The target is a bacterial cupin type-2 domain-containing protein.

Target sequence: MNPVNANIFKNIPDQLPEELIECIFKRDNIQIERIISQGHITPAGQWYDQDWDEWIMLLQGEATLLYEKDRQTFHLIAGDYLLIPAHTRHRVEWTPPGLHTIWLAAHLR

Starting minibinder: MRERLEDIRERLDGDEFEEAREEYMELYREFREEYGDDESEEMKYYYGLFREIYEKILEVRAEREAARAQR

In silico complex, binder last:
Amino acid sequence: MNPVNANIFKNIPDQLPEELIECIFKRDNIQIERIISQGHITPAGQWYDQDWDEWIMLLQGEATLLYEKDRQTFHLIAGDYLLIPAHTRHRVEWTPPGLHTIWLAAHLR
Amino acid sequence: MRERLEDIRERLDGDEFEEAREEYMELYREFREEYGDDESEEMKYYYGLFREIYEKILEVRAEREAARAQR
């Protein structure tokens, strides 16, 4: 048997009433999460704003990310990655309805 | 909303693919703001239409990618 801890594409409920965020791995200075979207977007008027860097990678699906500053937009497809610097207000503007969009996120403290 | 979705669907086949795709994403954002977490039959109807149109976007995008790879 191959000693594999898990598969990031497995054990996903078919229907997600809200974004599914799961911690995969955590140490003092790093936390790695699987995030699964299914047509979810950041609610109107809300922004993510963190005191640490966040590295994200899209593994499946696509998404549109928006920074508040200069209203900079990023269109991500599978394989794309992006570093979101500390103190960067950002939100998810779109993810495809019906499709699981799978993100890998690393919080770097 | 139904008429805008039909217009988008038609334009995805033509020279306005990128413009139609951008309008689709904006209309979806408007839809989510209006219906939120509503579970009404109207919400489910429109959500289904948005999903069908996204599948068409994927098909057209795949066709355009294949044509570009050929030449």

All structures here are modelled, and every statement about binding is a prediction drawn from those models rather than a measurement.

Trial 1 makes the mutation M25K in the binder's second helix, where Met25 rests against the target's Trp94. Predicted affinity is essentially unchanged, and the starting sequence remains the working design. Lys25 keeps the contact with Trp94 and adds a hydrogen bond to the target's His75. Its long, flexible chain probably stands in for methionine, while the new bond brings no net benefit.

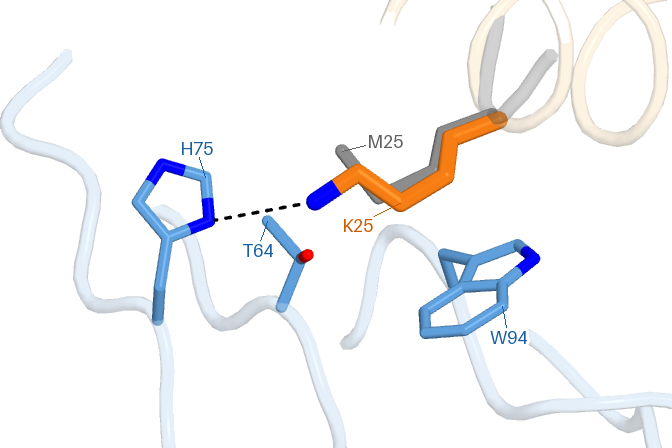
M25K beside the target's Thr64, His75 and Trp94, with the old side chain gray, the new one orange and target residues blue. Each close-up shows one of several predicted models, with close polar atoms joined by dashes; the text counts only contacts that most of the models share.

Trial 2 tests Y24V at the neighbouring binder position, whose tyrosine also lies against the target's Trp94. The variant is expected to be a weaker binder and is set aside. Its placement on the target is uncertain, so no new contacts can be described. Valine may simply be too short to reach the tryptophan.

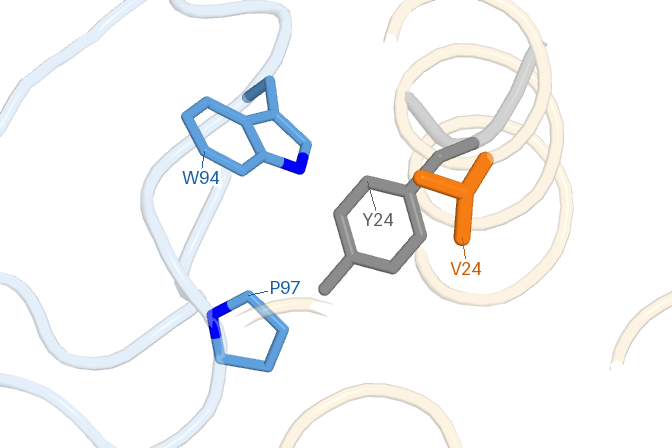
Y24V with the target's Trp94 and Pro97.

In trial 3 the mutation is Y28H. The binder's Tyr28, in the second helix, hydrogen-bonds to the backbone of the target's Gly39 and packs against Gly39, Trp94 and Pro97. The change is predicted to destabilize the complex severely, and Tyr28 stays. No reliable binding arrangement emerges. Histidine is smaller and more polar, and probably can neither fill the space nor reach the same backbone partner.

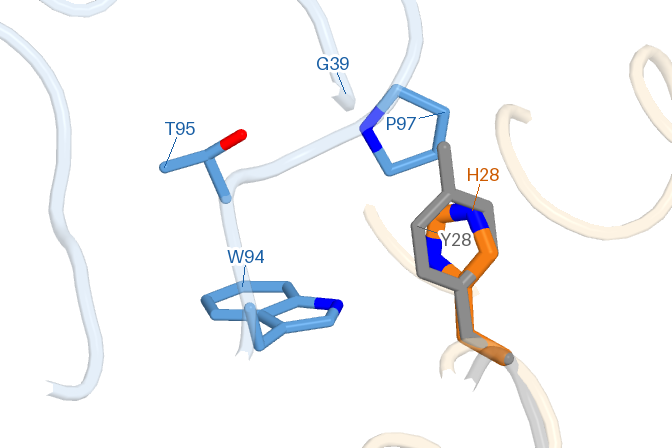
Y28H laid onto the earlier design's pose, near the target's Gly39, Trp94, Thr95 and Pro97.

Trial 4 tries Y28L, replacing the same tyrosine that spans the target's Gly39, Trp94 and Pro97. Predicted affinity falls steeply and the mutation is dropped. The model cannot place this variant with confidence. Leucine is hydrophobic but has no flat ring or hydroxyl, so together with histidine it suggests that this site needs tyrosine's combination of reach, surface and hydrogen bonding.

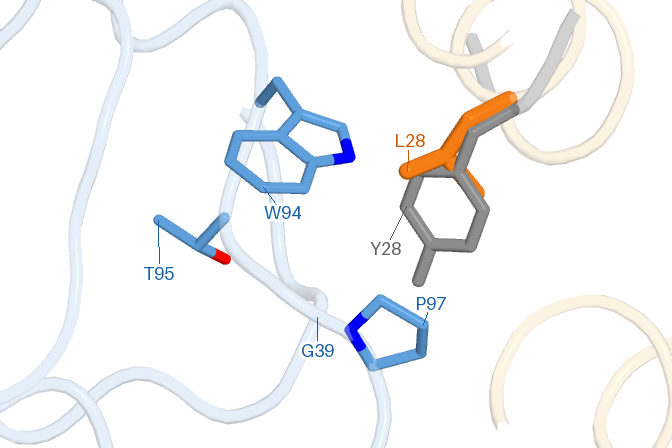
Y28L superimposed on the earlier design's pose, with the target's Gly39, Trp94, Thr95 and Pro97.

Trial 5 introduces E33A further along the second helix, where the binder's Glu33 only grazes the target's Ala44. The modelled interaction gets stronger, and this variant becomes the working design. Ala33 has no lasting contact with the target, so the contacts do not explain the gain.

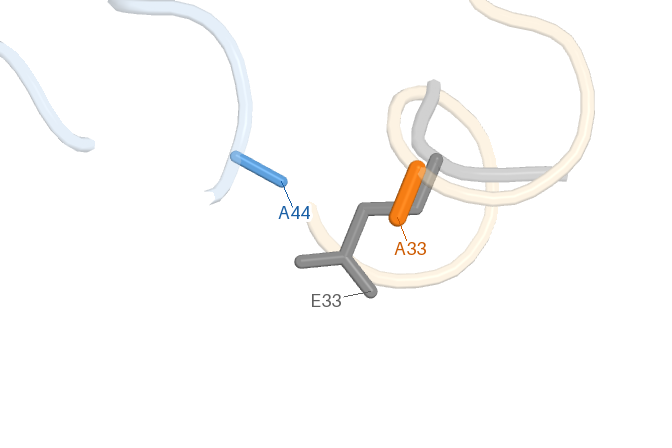
E33A next to the target's Ala44.

Trial 6 moves to the binder's third helix with Y47I. In the working design, Tyr47 hydrogen-bonds to the backbone of the target's Gln38 and Gly98 and sits against Pro97 and Gly98. The mutation is expected to reduce affinity and is not kept. Ile47 makes no consistent contact with the target. The binder's Phe50 now touches Pro97, while its Arg51 loses that contact. A short, branched side chain apparently cannot bridge the two target loops, and the local rearrangement does not compensate.

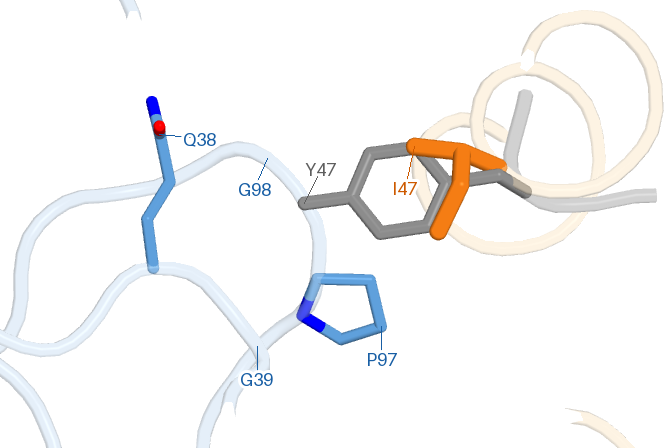
Y47I with the target's Gln38, Gly39, Pro97 and Gly98.

Trial 7 makes R61D, also in the third helix, where the binder's Arg61 forms a salt bridge with the target's Glu62. The variant is expected to be a far weaker binder, so Arg61 is retained. The predicted pose is unreliable. Aspartate removes the positive partner for Glu62 and puts a negative charge in its place, which plausibly trades attraction for repulsion.

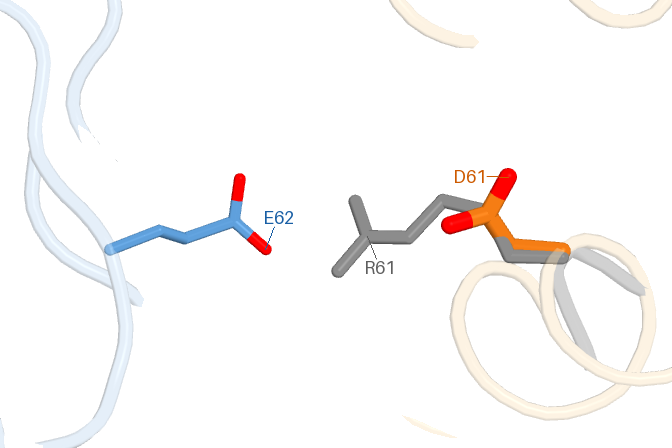
R61D laid onto the earlier design's pose, facing the target's Glu62.

Trial 8 removes a single hydroxyl with Y54F. The binder's Tyr54, in the third helix, hydrogen-bonds to the target's Glu62 and packs against Glu62, Trp94, Pro96 and Leu99. The modelled interaction gets much weaker, and the working design is unchanged. The variant finds no well-defined position on the target. Since the ring is preserved, the likely cause is the lost hydrogen bond to Glu62.

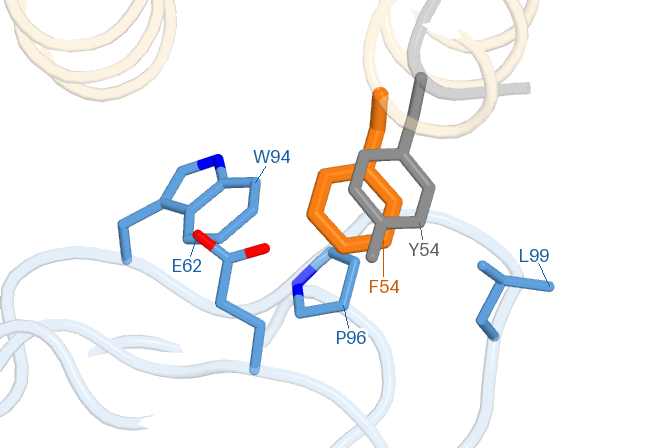
Y54F among the target's Glu62, Trp94, Pro96 and Leu99.

Trial 9 applies the same substitution in the second helix, Y24F, at a binder tyrosine that leans on the target's Trp94. Predicted affinity falls sharply and Tyr24 stays. No trustworthy model of the complex results. Tyr24 shows no hydrogen bond to the target, so its contacts do not account for this. With phenylalanine faring even worse than valine, size alone cannot be the requirement, and the hydroxyl may have a role that is not visible at the interface.

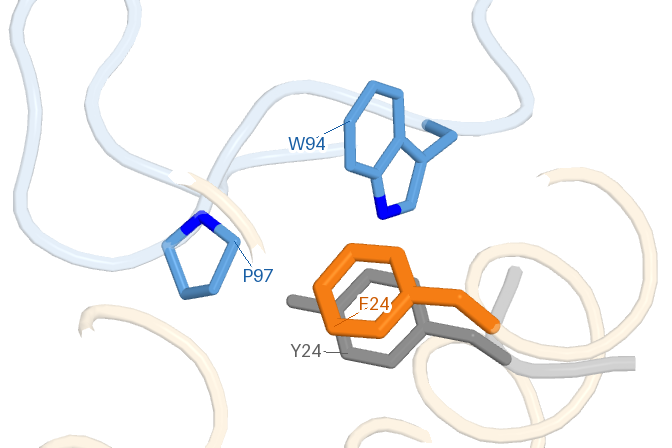
Y24F near the target's Trp94 and Pro97.

Trial 10 tests M25E, replacing the binder methionine that lies on the target's Trp94. This is predicted to stabilize the complex, and Glu25 joins Ala33 in the working design. Glu25 still packs on Trp94 and now hydrogen-bonds to the target's Thr64. The binder's Tyr28 and Arg29 also gain contact with the target's Ile41. Glutamate seems long enough to lay its methylene groups on the tryptophan while its carboxylate reaches the threonine hydroxyl, perhaps seating the whole helix more snugly.

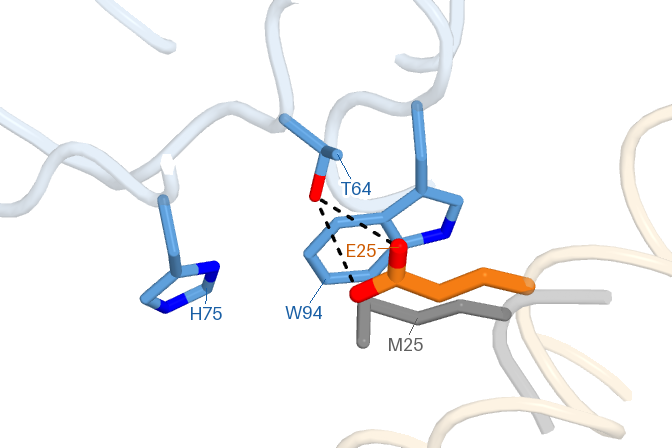
M25E with the target's Thr64, His75 and Trp94.

Trial 11 makes A33D, where the binder's Ala33 at most brushes the target's Ala44. The modelled interaction is about as strong as before, and Ala33 is kept. Asp33 packs against Ala44 to no evident advantage. Because an acidic residue is tolerated here, the earlier gain from E33A is unlikely to come simply from removing a negative charge.

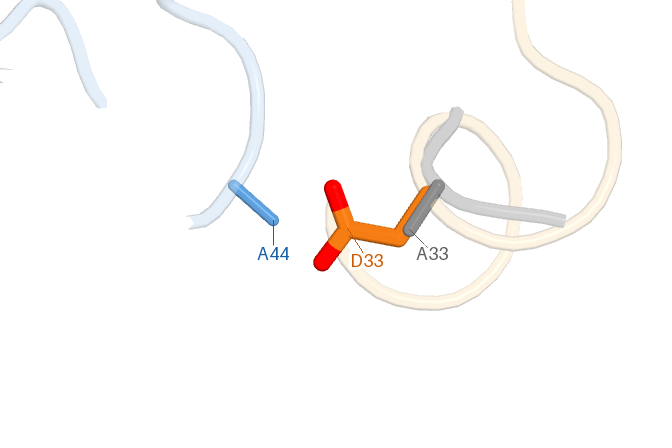
A33D beside the target's Ala44.

In trial 12, R61W replaces the binder arginine that pairs with the target's Glu62. The mutation is expected to reduce affinity greatly and is discarded. How the variant would sit on the target is unresolved. Tryptophan is large but uncharged and cannot form the salt bridge, which suggests that the result with aspartate involves more than repulsion.

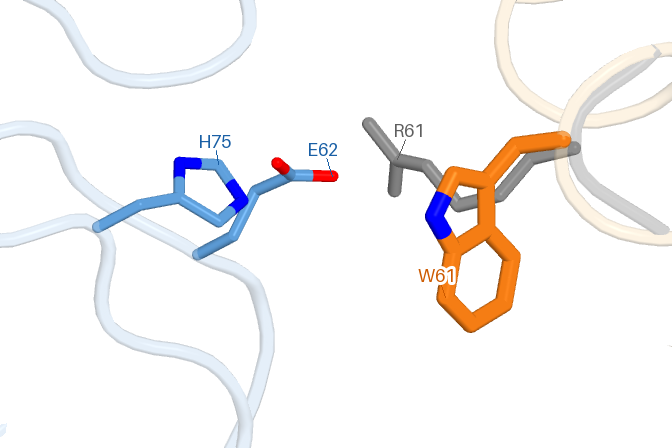
R61W superimposed on the earlier design's pose, near the target's Glu62 and His75.

Trial 13 tries E25W. The binder's Glu25 hydrogen-bonds to the target's Thr64 and rests on Trp94. The variant is expected to be a much weaker binder, and Glu25 remains. The model settles on no dependable pose. Methionine and lysine are both tolerated without the bond to Thr64, so the more likely problem is that a bulky, rigid indole does not fit a space suited to slender chains.

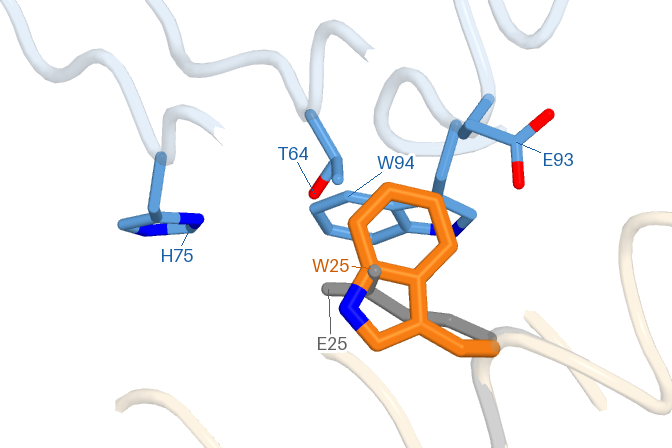
E25W laid onto the earlier design's pose, with the target's Thr64, His75, Glu93 and Trp94.

Trial 14 makes E25D, shortening the binder glutamate that touches the target's Thr64 and Trp94 by one methylene. The change is predicted to destabilize the complex strongly and is not adopted. The binding geometry becomes uncertain. Aspartate keeps the charge but probably falls short of Thr64 and offers less nonpolar surface to Trp94. It also favors helices less than methionine, lysine or glutamate do.

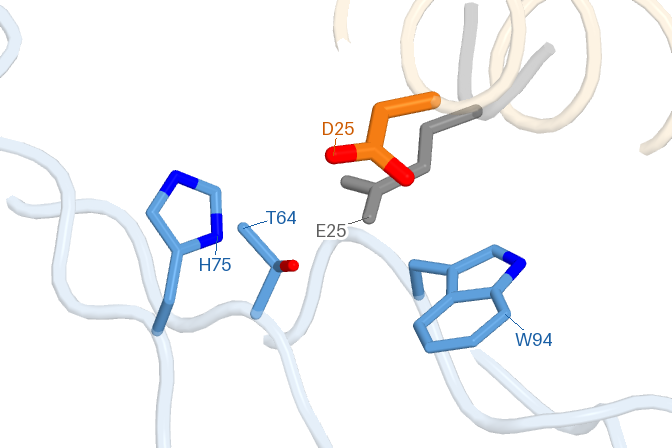
E25D near the target's Thr64, His75 and Trp94.

Trial 15 tests Y47F. The binder's Tyr47 hydrogen-bonds to the backbone of the target's Gln38 and Gly98, with its ring against Pro97 and Gly98. Predicted affinity falls, so the tyrosine stays. Phe47 preserves the packing on Pro97 and Gly98 but loses both hydrogen bonds. Isoleucine loses them too, which points to the hydroxyl as an important link to these loops.

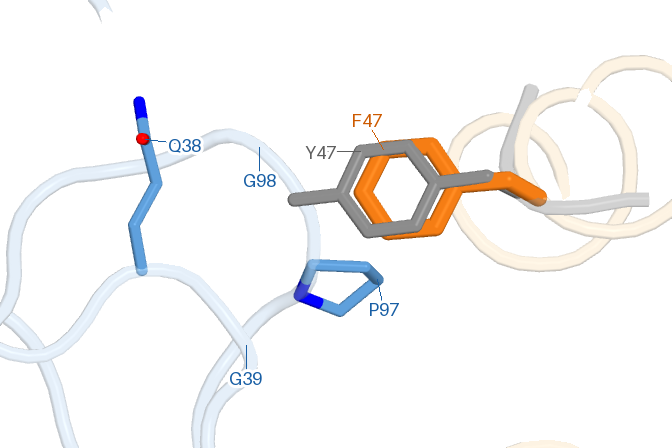
Y47F alongside the target's Gln38, Gly39, Pro97 and Gly98.

Trial 16 introduces R29N in the second helix. The binder's Arg29 packs against the target's Ile41 and Glu93, forms a salt bridge with Glu93 and hydrogen-bonds to its backbone. The modelled interaction gets far weaker, and Arg29 is retained. The variant cannot be positioned reliably. Asparagine is short and neutral, so it probably gives up the charge pairing and much of the packing at once.

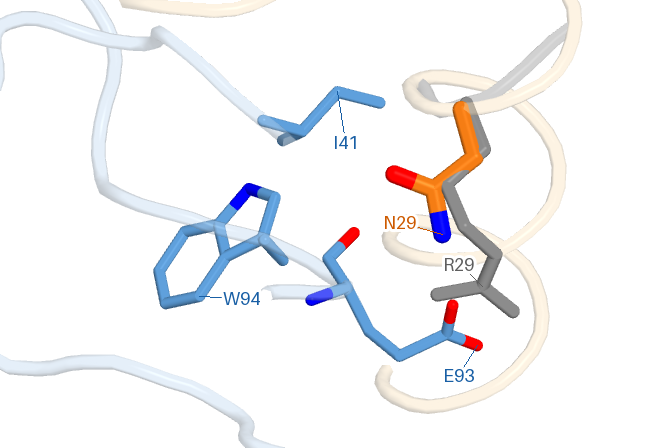
R29N overlaid on the earlier design's pose, with the target's Ile41, Glu93 and Trp94.

Trial 17 makes R61K, exchanging one basic residue for another at the binder's salt bridge to the target's Glu62. Predicted affinity falls a long way, and the working design keeps arginine. No convincing pose is found. Positive charge alone appears insufficient. Arginine's longer reach and flat guanidinium group, which can engage both oxygens of a carboxylate, may be what lysine, tryptophan and aspartate all lack.

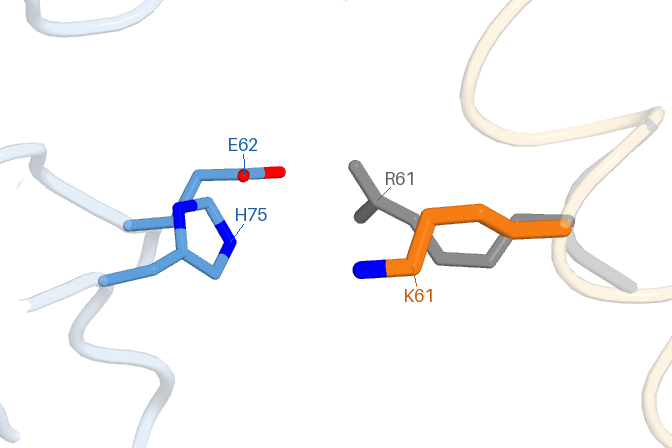
R61K laid onto the earlier design's pose, near the target's Glu62 and His75.

Trial 18 tries Y54I. In the working design, the binder's Tyr54 hydrogen-bonds to the target's Glu62 and lies against Glu62, Trp94 and Pro96. The mutation is expected to reduce affinity and is left behind. The binder adopts a different pose, in which Ile54 touches the target's Pro96 and Leu99 but neither Glu62 nor Trp94. Like the phenylalanine result, this suggests that the bond to Glu62 helps hold the original arrangement. The contacts do not establish why isoleucine costs less than phenylalanine.

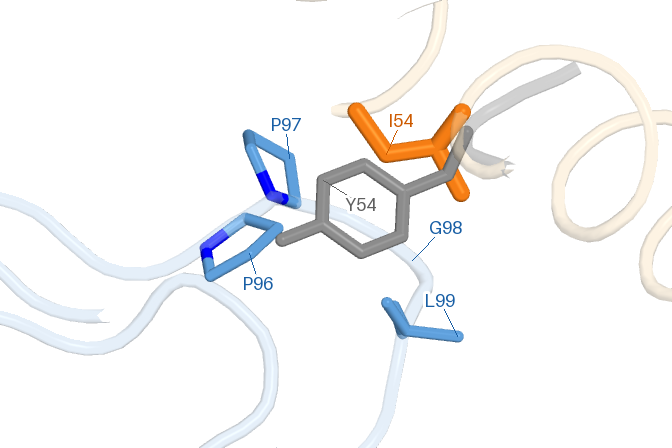
Y54I with the old binder laid onto the new pose, near the target's Pro96, Pro97, Gly98 and Leu99.

Trial 19 makes R21F in the second helix, where the binder's Arg21 has no persistent contact with the target. The mutation is expected to enhance affinity and enters the working design. Phe21 packs against the target's His75 and Trp94, although the binder's Tyr47 no longer packs on Gly98. An aromatic ring suits these two ring-bearing neighbours, and probably extends the interface by covering surface that the flexible, charged arginine left unused.

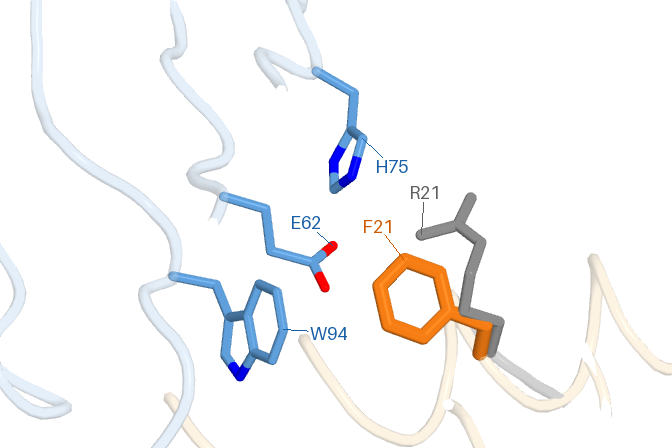
R21F with the target's Glu62, His75 and Trp94.

The best design overall carries R21F, M25E and E33A. It is expected to be a far stronger binder than the starting design, and its interface is modelled with confidence.

Final sequence: MRERLEDIRERLDGDEFEEAFEEYEELYREFRAEYGDDESEEMKYYYGLFREIYEKILEVRAEREAARAQR

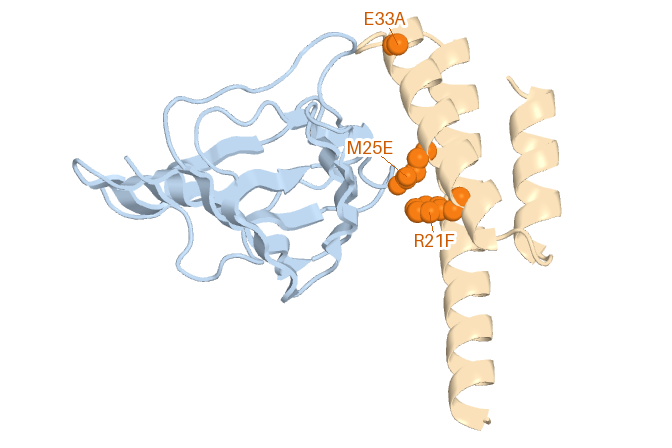
The whole final complex, with the target pale blue, the binder pale orange and the side chains that differ from the start as orange spheres.

The predictions favor a binder that surrounds the target's Trp94 and anchors that packing with well-placed polar groups. Binder positions 21, 24, 25, 28 and 54 all meet this tryptophan. Position 21 benefits from phenylalanine, which also reaches the target's His75. Position 25 suits a long, slender side chain, with glutamate the best of those tried, probably through its bond to the target's Thr64. Tyrosine is preferred at 24, 28, 47 and 54. At 28 and 47 it bonds to the target's loop backbone, at 54 it bonds to the target's Glu62, and at 24 the reason is unclear.

Arginine is favored at binder positions 29 and 61, opposite the target's Glu93 and Glu62. The binder's Arg32 contacts the target's Gly39 and Ile41, and its Arg51 contacts Pro97 and Gly98, though neither arginine is tested. Position 33 is peripheral, with alanine and aspartate doing about equally well. The models argue against shrinking the interface tyrosines or removing their hydroxyls, against a short or bulky residue at 25, and against giving up either salt-bridging arginine, even for lysine at 61.